# A nanobody against a Prevotella diphosphokinase

Our target was 2-amino-4-hydroxy-6-hydroxymethyldihydropteridine diphosphokinase from Prevotella, possibly just one domain of it: MHDILIAIGTNVIADRIRFVEVYLEQCFENVRFTQIIPTEPIGERFKGKQFFNAVMAGNTNMAMSEVEEQLKRIEQLAGNTLDKRNMGVVEADIDLLMYDDVKLHEKDWQRSYIKELVEELRVKKLKKELKELKKELKELRS

The starting binder was this nanobody, numbered sequentially along its chain: QVQLVESGGGLVQAGGSLRLSCAASGSISDFKSNGWYRQAPGKQRELVAAINREGIIPYADSVKGRFTLSRDNAKNTVYLQMNSLKPEDTAVYYCNVRLDKLYWGQGTQVTVSS

Folding the sequences together gives this model.
């Protein structure tokens, strides 16, 4: 079982990310999603278009290349086309950020929203682990 | 563990309708998601529609406006209503459910004649 982080972005409506999340839940195991946050567009083509982003953590038995193929298929299911992107419309951008200890799309890791969303997942994981440890200690004291 | 029984497939003329059913052995309110896929001869299996616990239902572009996914928790059944069927919709249709892993049905044949 491999650990993965996946970035999701859109410039149409925030709820497009929620649709993508359903597709991701079908493909991957133990999925956890961040909040959806508004972000600023990058590039002249997208000027004036509000972006929204989220990050997913999850698990898979797929190899890295198989994960990338599935993400491409999900982008297509979400309605991405070259024509739409050339007109500045991004229905869904879905990128593999990390596969086990391997970081991908290194430029994305420098973006403040990526750092913010990845930190959200880290904090949620630590809070869950603390809750589980407290439960185990309570059961041992009984 | 989880068993899925698909029904409702068959032969129909273009423009017609079919309703597929996927009955589950466990409570469907416990599943993280349910999905419908299809596979035409010589093609890869593709997602048609899925639903999560919150009731969010994305559809493939090729079926939007024609297909409707619904869920009946009391009957532990997920449905796919397929209207305005086209020959391109001809495929074996599979349902699945996500719990800890994906569980799949055996599939039901849908054939749309011109």
């Amino acid at each position: 079982m491999h650990d993965i982080l996946i970035a999701i972005g859109t410039n149409v409506i925030a709820d497009r990310i929620r649709f993508v999340e359903v597709y991701l839940e079908q493909c991957f195991e133990n999925v956890r999603f961040t909040q959806i946050i508004p972000t600023e567009p990058i590039g002249e083509r997208f000027k004036g278009k509000q972006f929204f982003n989220a990050v997913m953590a999850g698990n898979t038995n797929m190899a890295m290349s198989e994960v990338e193929e599935q993400l491409k298929r999900i982008e297509q299911l979400a309605g991405n086309t070259l024509d739409k992107r050339n007109m500045g419309v991004v229905e869904a951008d879905i990128d593999l950020l990390m596969y086990d200890d391997v970081k991908l799309h290194e430029k994305d890791w420098q973006r403040s929203y990526i750092k913010e969303l990845v930190e959200e997942l880290r904090v949620k994981k630590l809070k869950k682990e603390l809750k589980e440890l407290k439960k185990e200690l309570k059961e041992l004291r009984s | 563990q989880v068993q899925l029984v698909e029904s409702g497939g068959g032969l129909v003329q273009a423009g017609g309708s079919l309703r597929l059913s996927c009955a589950a052995s466990g409570s469907i309110s416990d599943f993280k998601s349910n999905g419908w896929y299809r596979q035409a001869p010589g093609k890869q299996r593709e997602l048609v529609a899925a639903i999560n616990r919150e009731g969010i239902i994305p559809y493939a572009d090729s079926v939007k406006g024609r297909f409707t996914l619904s869920r009946d928790n009391a009957k532990n059944t997920v449905y796919l209503q397929m209207n305005s069927l086209k020959p391109e919709d001809t495929a074996v249709y599979y349902c699945n459910v996500r719990l800890d892993k994906l569980y799949w049905g055996q599939g039901t044949q849908v054939t749309v004649s011109s």

Every structure and outcome I describe was computed, and none was measured.

The site centered on a target helix running from Arg18 to Cys27, and the loop after it. The binder's CDR2 covered target Arg18, Phe19, Val22 and Tyr23, while binder Ser33, Tyr37 and Asn96 hydrogen-bonded to target Gln26. I compare each variant with the reference, meaning the best design up to that point.

## The end of the target helix

Let's begin with G35S in CDR1 and L102Q in CDR3, where both original residues only grazed target Gln26. The substitutions reduced predicted affinity. Ser35 found no steady partner, and although Gln102 hydrogen-bonded to the Gln26 backbone, the binder shifted and lost its bonds from Ser33 to Gln26 and from Gln44 to target Arg73. The new bond apparently did not make up for that.

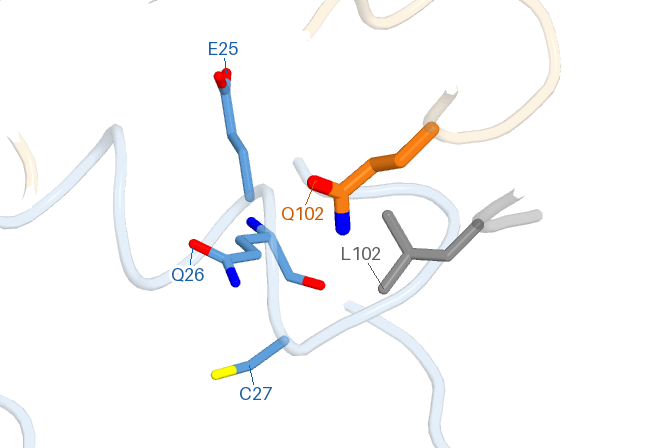
L102Q beside target Glu25, Gln26 and Cys27, with the old side chain gray, the new one orange and target residues blue. Each close-up shows one of several predicted models, with close polar atoms joined by dashes; the text follows the consensus of the predictions, so the two can differ.

Next came K32I in CDR1 and R98Y in CDR3. Lys32 had brushed target Glu25, while Arg98 had hydrogen-bonded to the backbone of target Glu25, Gln26 and Phe28. The way I see it, the pair was a large loss for predicted binding. No reliable pose emerged. Arginine suits the exposed carbonyls at a helix end, and tyrosine may have fitted poorly, but Ile32 could also have contributed.

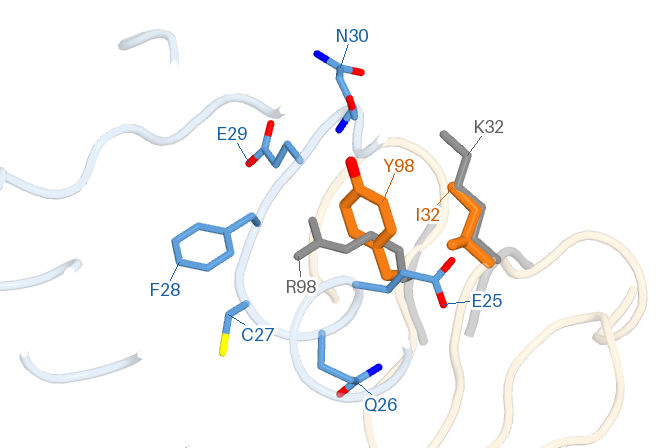
R98Y and K32I near target Glu25 through Asn30, with the variant overlaid on the reference pose.

## CDR2 along the helix

E54R reversed the charge of a CDR2 residue that had formed a salt bridge with target Arg18. The consequence was strengthened binding in the model, and this became the reference. Arg54 lay against Arg18 despite their like charges, and binder Asn52 gained a hydrogen bond to target Glu25. Arginines can stack, and nearby target Glu21 may have offset the repulsion.

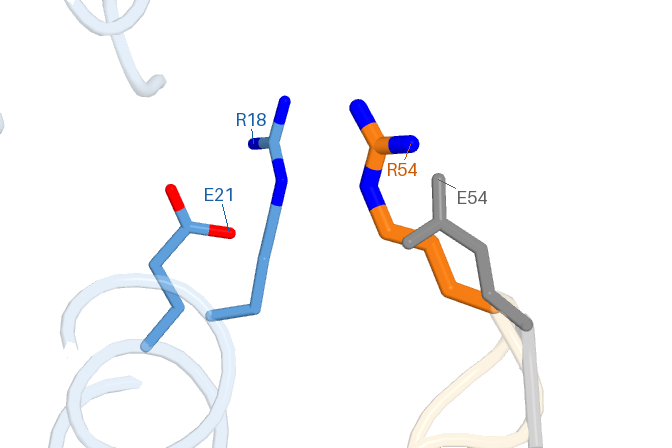
E54R with target Arg18 and Glu21.

N52W replaced that CDR2 asparagine, which touched target Val22 as well as bonding to Glu25. Applied to the reference, it disfavored predicted binding. Trp52 spread across target Glu21, Val22, Glu25 and Phe33, but the pose moved, separating binder Ser33 and Ala50 from Gln26, and Arg54 from Arg18. I suspect the ring made room for itself at its neighbors' expense.

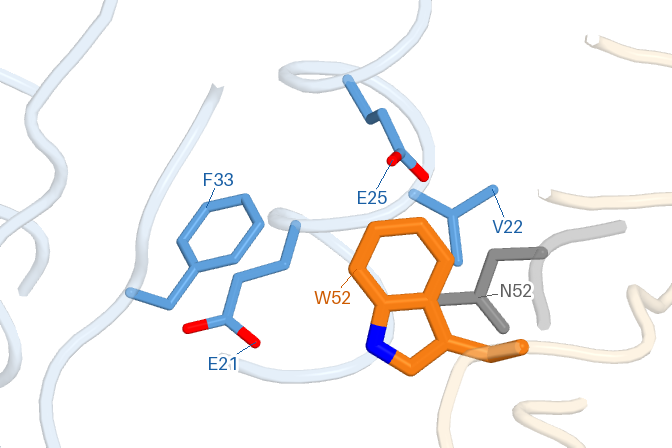
N52W with target Glu21, Val22, Glu25 and Phe33.

R54D put an acid back where the binder's arginine lay against target Arg18. The substitution reduced computed affinity. Asp54 held no steady contact, and the bond from binder Asn52 to target Glu25 disappeared. Since both acids trailed arginine, reach and a positive charge near target Glu21 probably mattered more than pairing with Arg18.

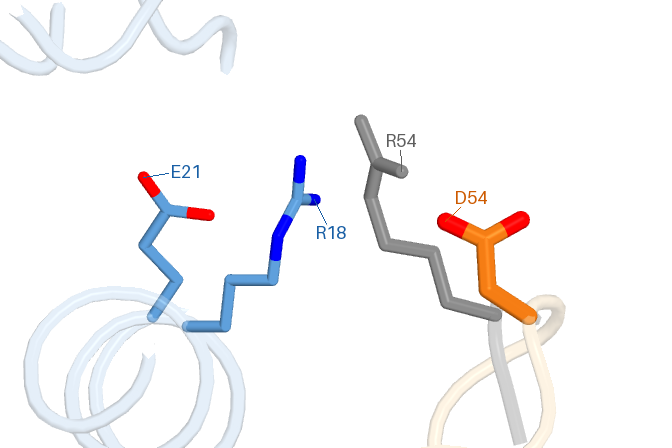
R54D with target Arg18 and Glu21.

I56T and P58I came together in CDR2. Ile56 had rested on target Arg18, Phe19 and Val22, and Pro58 on Phe19, Val22 and Tyr23. As I read the prediction, this was a gain for binding, and both substitutions joined the reference. The new residues kept the same partners, while binder Lys32 gained a hydrogen bond to the backbone of target Val31. Isoleucine may have filled the hydrophobic patch better, though I cannot credit either change alone.

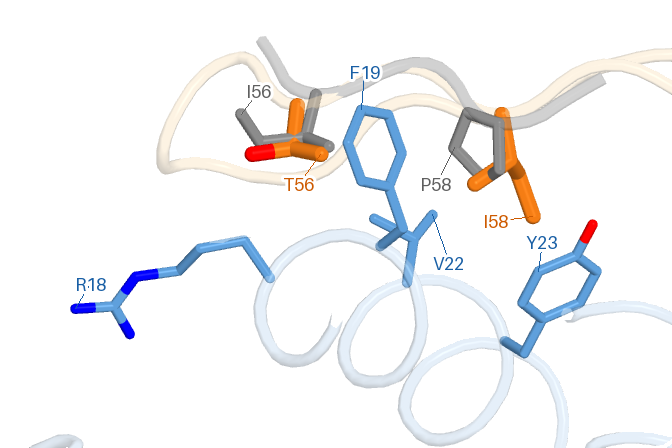
P58I and I56T with target Arg18, Phe19, Val22 and Tyr23.

## Around Gln26 and across the helix face

G35D and L102V changed the binder positions that lightly touched target Gln26. The predicted consequence was greatly weakened binding, with no dependable pose. An acid where glycine had stood might have been crowded and poorly solvated, but the valine's role remained unknown.

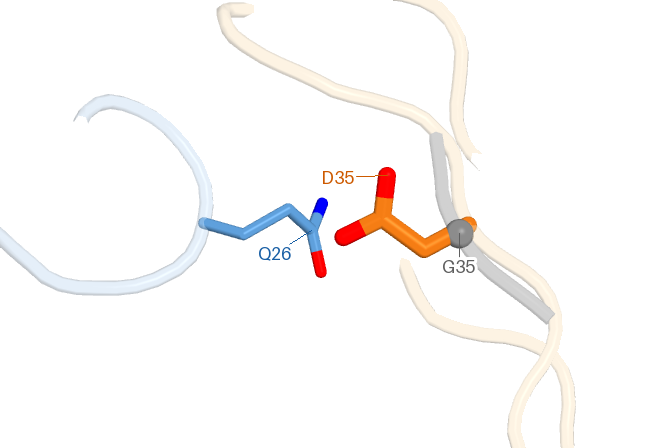
G35D near target Gln26, with the variant overlaid on the reference pose.

Another variant combined G35F, again beside target Gln26, with R54Q. In this reference, Arg54 both leaned on target Arg18 and formed a salt bridge with Glu21. The pair strongly disfavored modelled binding, and the binder could not be placed with confidence. Glutamine gave up the charge and phenylalanine added bulk, so either could have been responsible.

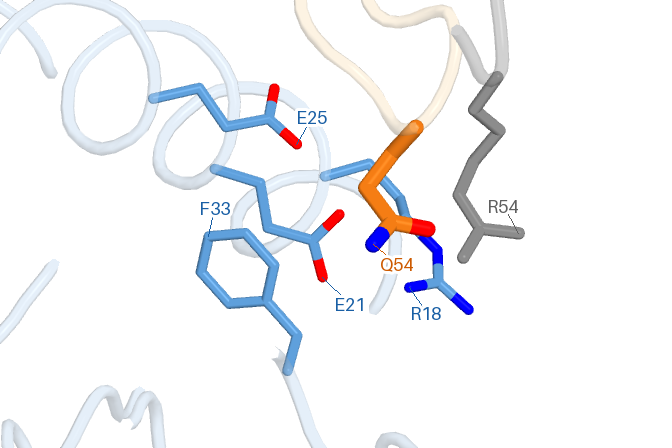
R54Q near target Arg18, Glu21, Glu25 and Phe33, with the variant overlaid on the reference pose.

R98S shortened the CDR3 arginine that bonded to the target backbone at the helix end and now also touched Glu29. The substitution was about neutral for predicted affinity, and the reference kept arginine. Ser98 still hydrogen-bonded to the Glu25 backbone, and binder Lys101 took over the contact with Glu29. A small polar residue seemed sufficient when a neighbor could compensate.

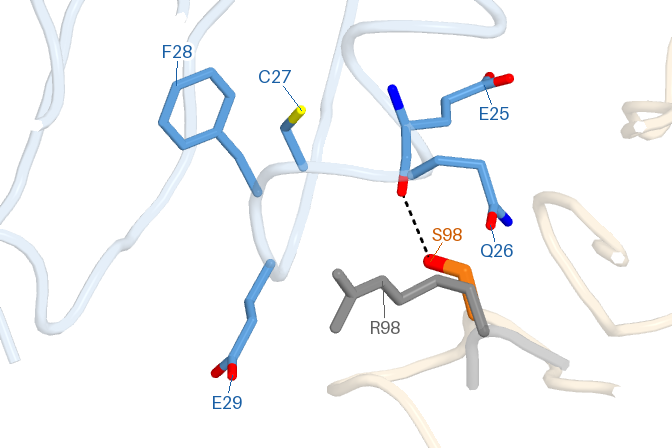
R98S with target Glu25 through Glu29.

I58P restored proline over target Phe19, Val22 and Tyr23, while L102E put an acid at the fringe of target Gln26. To my eye, this was a large loss for computed binding. No trustworthy pose remained. Earlier designs had docked with Pro58, which casts suspicion on Glu102 near the target's acidic Glu25 and Glu29, although proline had not been tried beside Thr56.

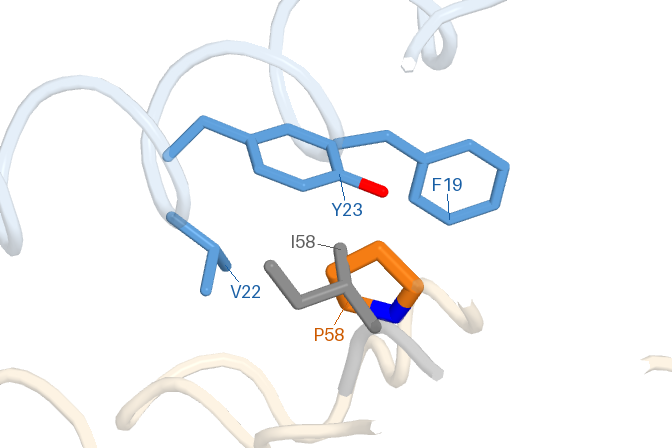
I58P with target Phe19, Val22 and Tyr23.

T56G removed the CDR2 side chain lying on target Arg18, Phe19 and Val22. The consequence was sharply weakened binding in the prediction. Gly56 only skimmed Val22, and binder Arg54 lost its packing against Arg18; a new salt bridge from binder Arg98 to target Glu29 did not compensate. The position apparently needed a side chain to cover the helix, as isoleucine and threonine both had.

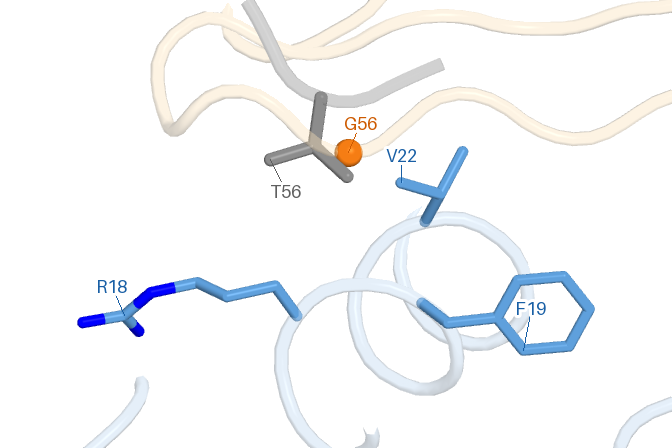
T56G with target Arg18, Phe19 and Val22.

R98F, on its own, replaced the binder arginine that bonded to the backbone of target Glu25, Gln26 and Phe28. Applied to the reference, it heavily disfavored predicted binding, leaving no credible pose. Alongside the serine and tyrosine variants, this suggested that the helix end accepted a flexible or small hydrogen-bond donor, but not a rigid aromatic ring.

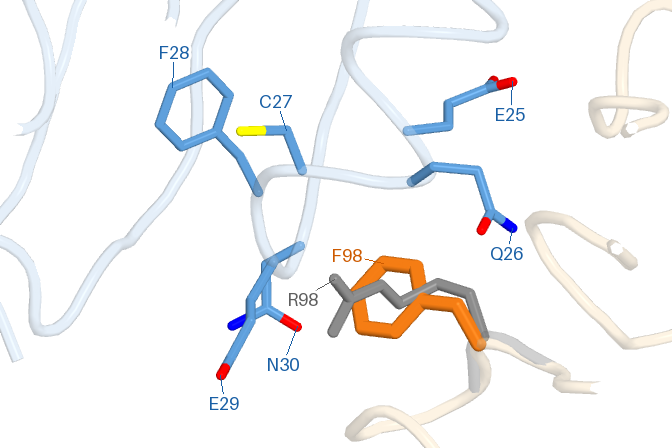
R98F near target Glu25 through Asn30, with the variant overlaid on the reference pose.

N52Y and I58Y changed CDR2 residues that had contacted target Val22 and Glu25, and Phe19, Val22 and Tyr23, respectively. These substitutions greatly reduced expected affinity. No convincing pose was found. The rings may have crowded the helix, as tryptophan at 52 seemed to, but their effects could not be separated.

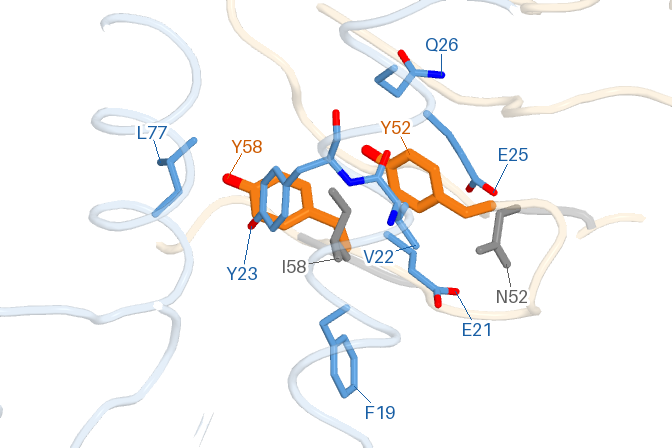
N52Y and I58Y near target Phe19, Val22, Tyr23 and Glu25, with the variant overlaid on the reference pose.

## CDR1 and the flanks of CDR2

S33M replaced a CDR1 serine bonded to target Gln26, and I51P a CDR2 residue that just reached Val22. I read the pair as a large loss for modelled binding. Met33 merely brushed target Glu25, Pro51 had no steady contact, and the binder shifted, losing contacts through Lys32, Ala50 and Asn52. Removing the hydroxyl or distorting the strand with proline could each explain it.

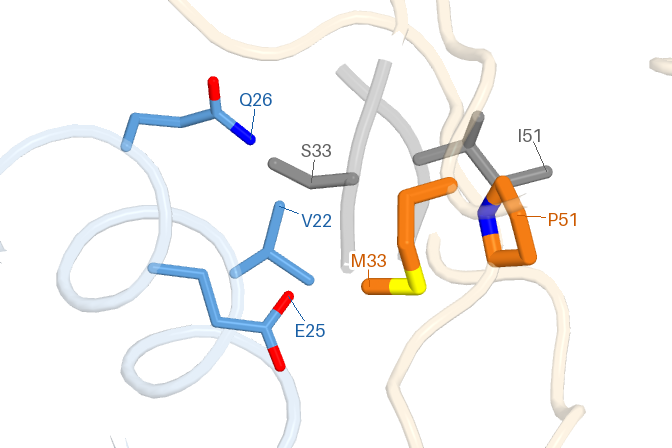
S33M and I51P with target Val22, Glu25 and Gln26.

A50L enlarged a CDR2 residue that sat against target Gln26. The computed consequence was weakened binding. Leu50 reached target Val22 as well, but binder Lys32 lost its bond to the target Val31 backbone. The extra bulk may have nudged CDR1, though the contacts did not settle this.

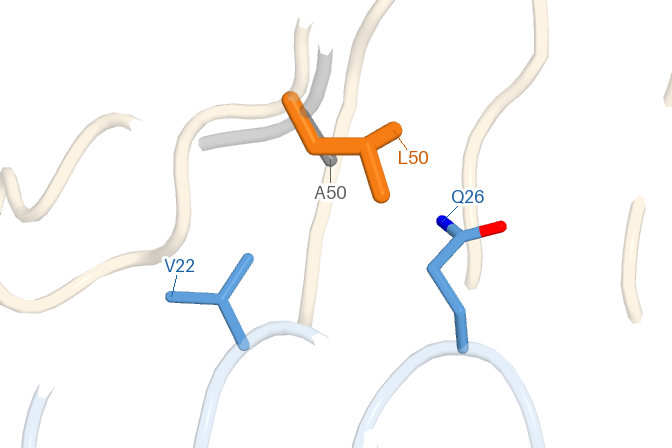
A50L with target Val22 and Gln26.

S33T added a methyl group to the CDR1 serine bonded to target Gln26. Applied to the reference, it favored predicted binding and was carried forward. Thr33 kept the hydrogen bond and also nestled against target Glu25 and Gln26. It probably filled a little space while preserving the useful hydroxyl.

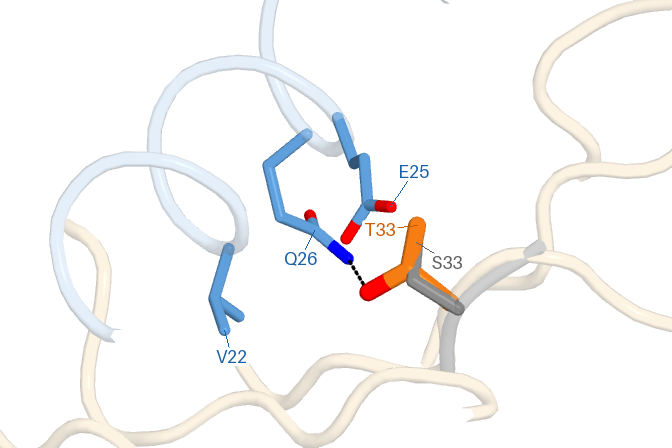
S33T with target Val22, Glu25 and Gln26.

I57V trimmed a CDR2 residue in marginal contact with target Phe19. The substitution was essentially neutral for predicted affinity, so the reference kept isoleucine. Val57 was just as peripheral, which likely explains why so little changed.

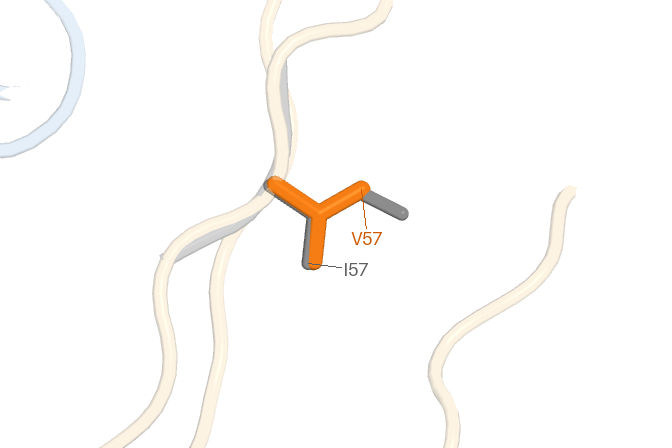
I57V, with no target residue close enough to be drawn.

## The assembled interface

The best design carried S33T, E54R, I56T and P58I. It was predicted to bind far better than the start, with a confidently modelled interface: QVQLVESGGGLVQAGGSLRLSCAASGSISDFKTNGWYRQAPGKQRELVAAINRRGTIIYADSVKGRFTLSRDNAKNTVYLQMNSLKPEDTAVYYCNVRLDKLYWGQGTQVTVSS

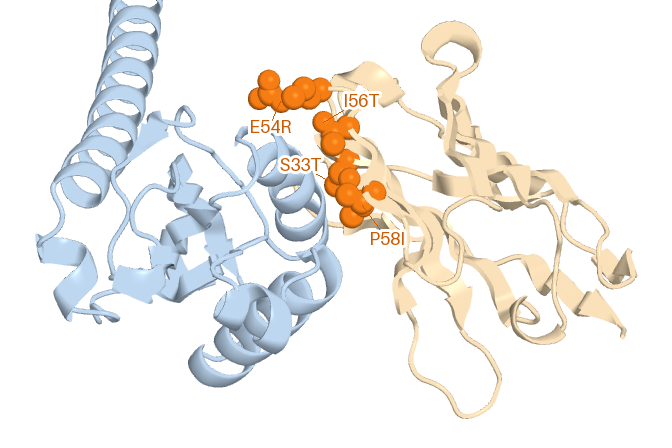
The final complex, with the target pale blue, the binder pale orange and the side chains that differ from the start as orange spheres.

So what did this target want? Around its Gln26, the predictions favored compact and polar binder residues: threonine at 33 and alanine at 50, alongside the hydrogen bonds from Tyr37 and Asn96, which were never varied. Over its Phe19, Val22 and Tyr23, they favored moderate, branched side chains, with binder Thr56 and Ile58 succeeding as a pair. Toward its Glu21 and Glu25, they favored binder Arg54 and Asn52. At the helix end, binder position 98 called for a hydrogen-bond donor, either arginine or serine.

The predictions argued against aromatic rings at binder positions 52 and 98, acids at 54, glycine at 56 and leucine at 50. Every variant that altered binder Gly35 or Leu102 also fared worse, though always with another substitution present. Overall, the models favored modest additions that preserved the pose over bulky ones that cost existing contacts.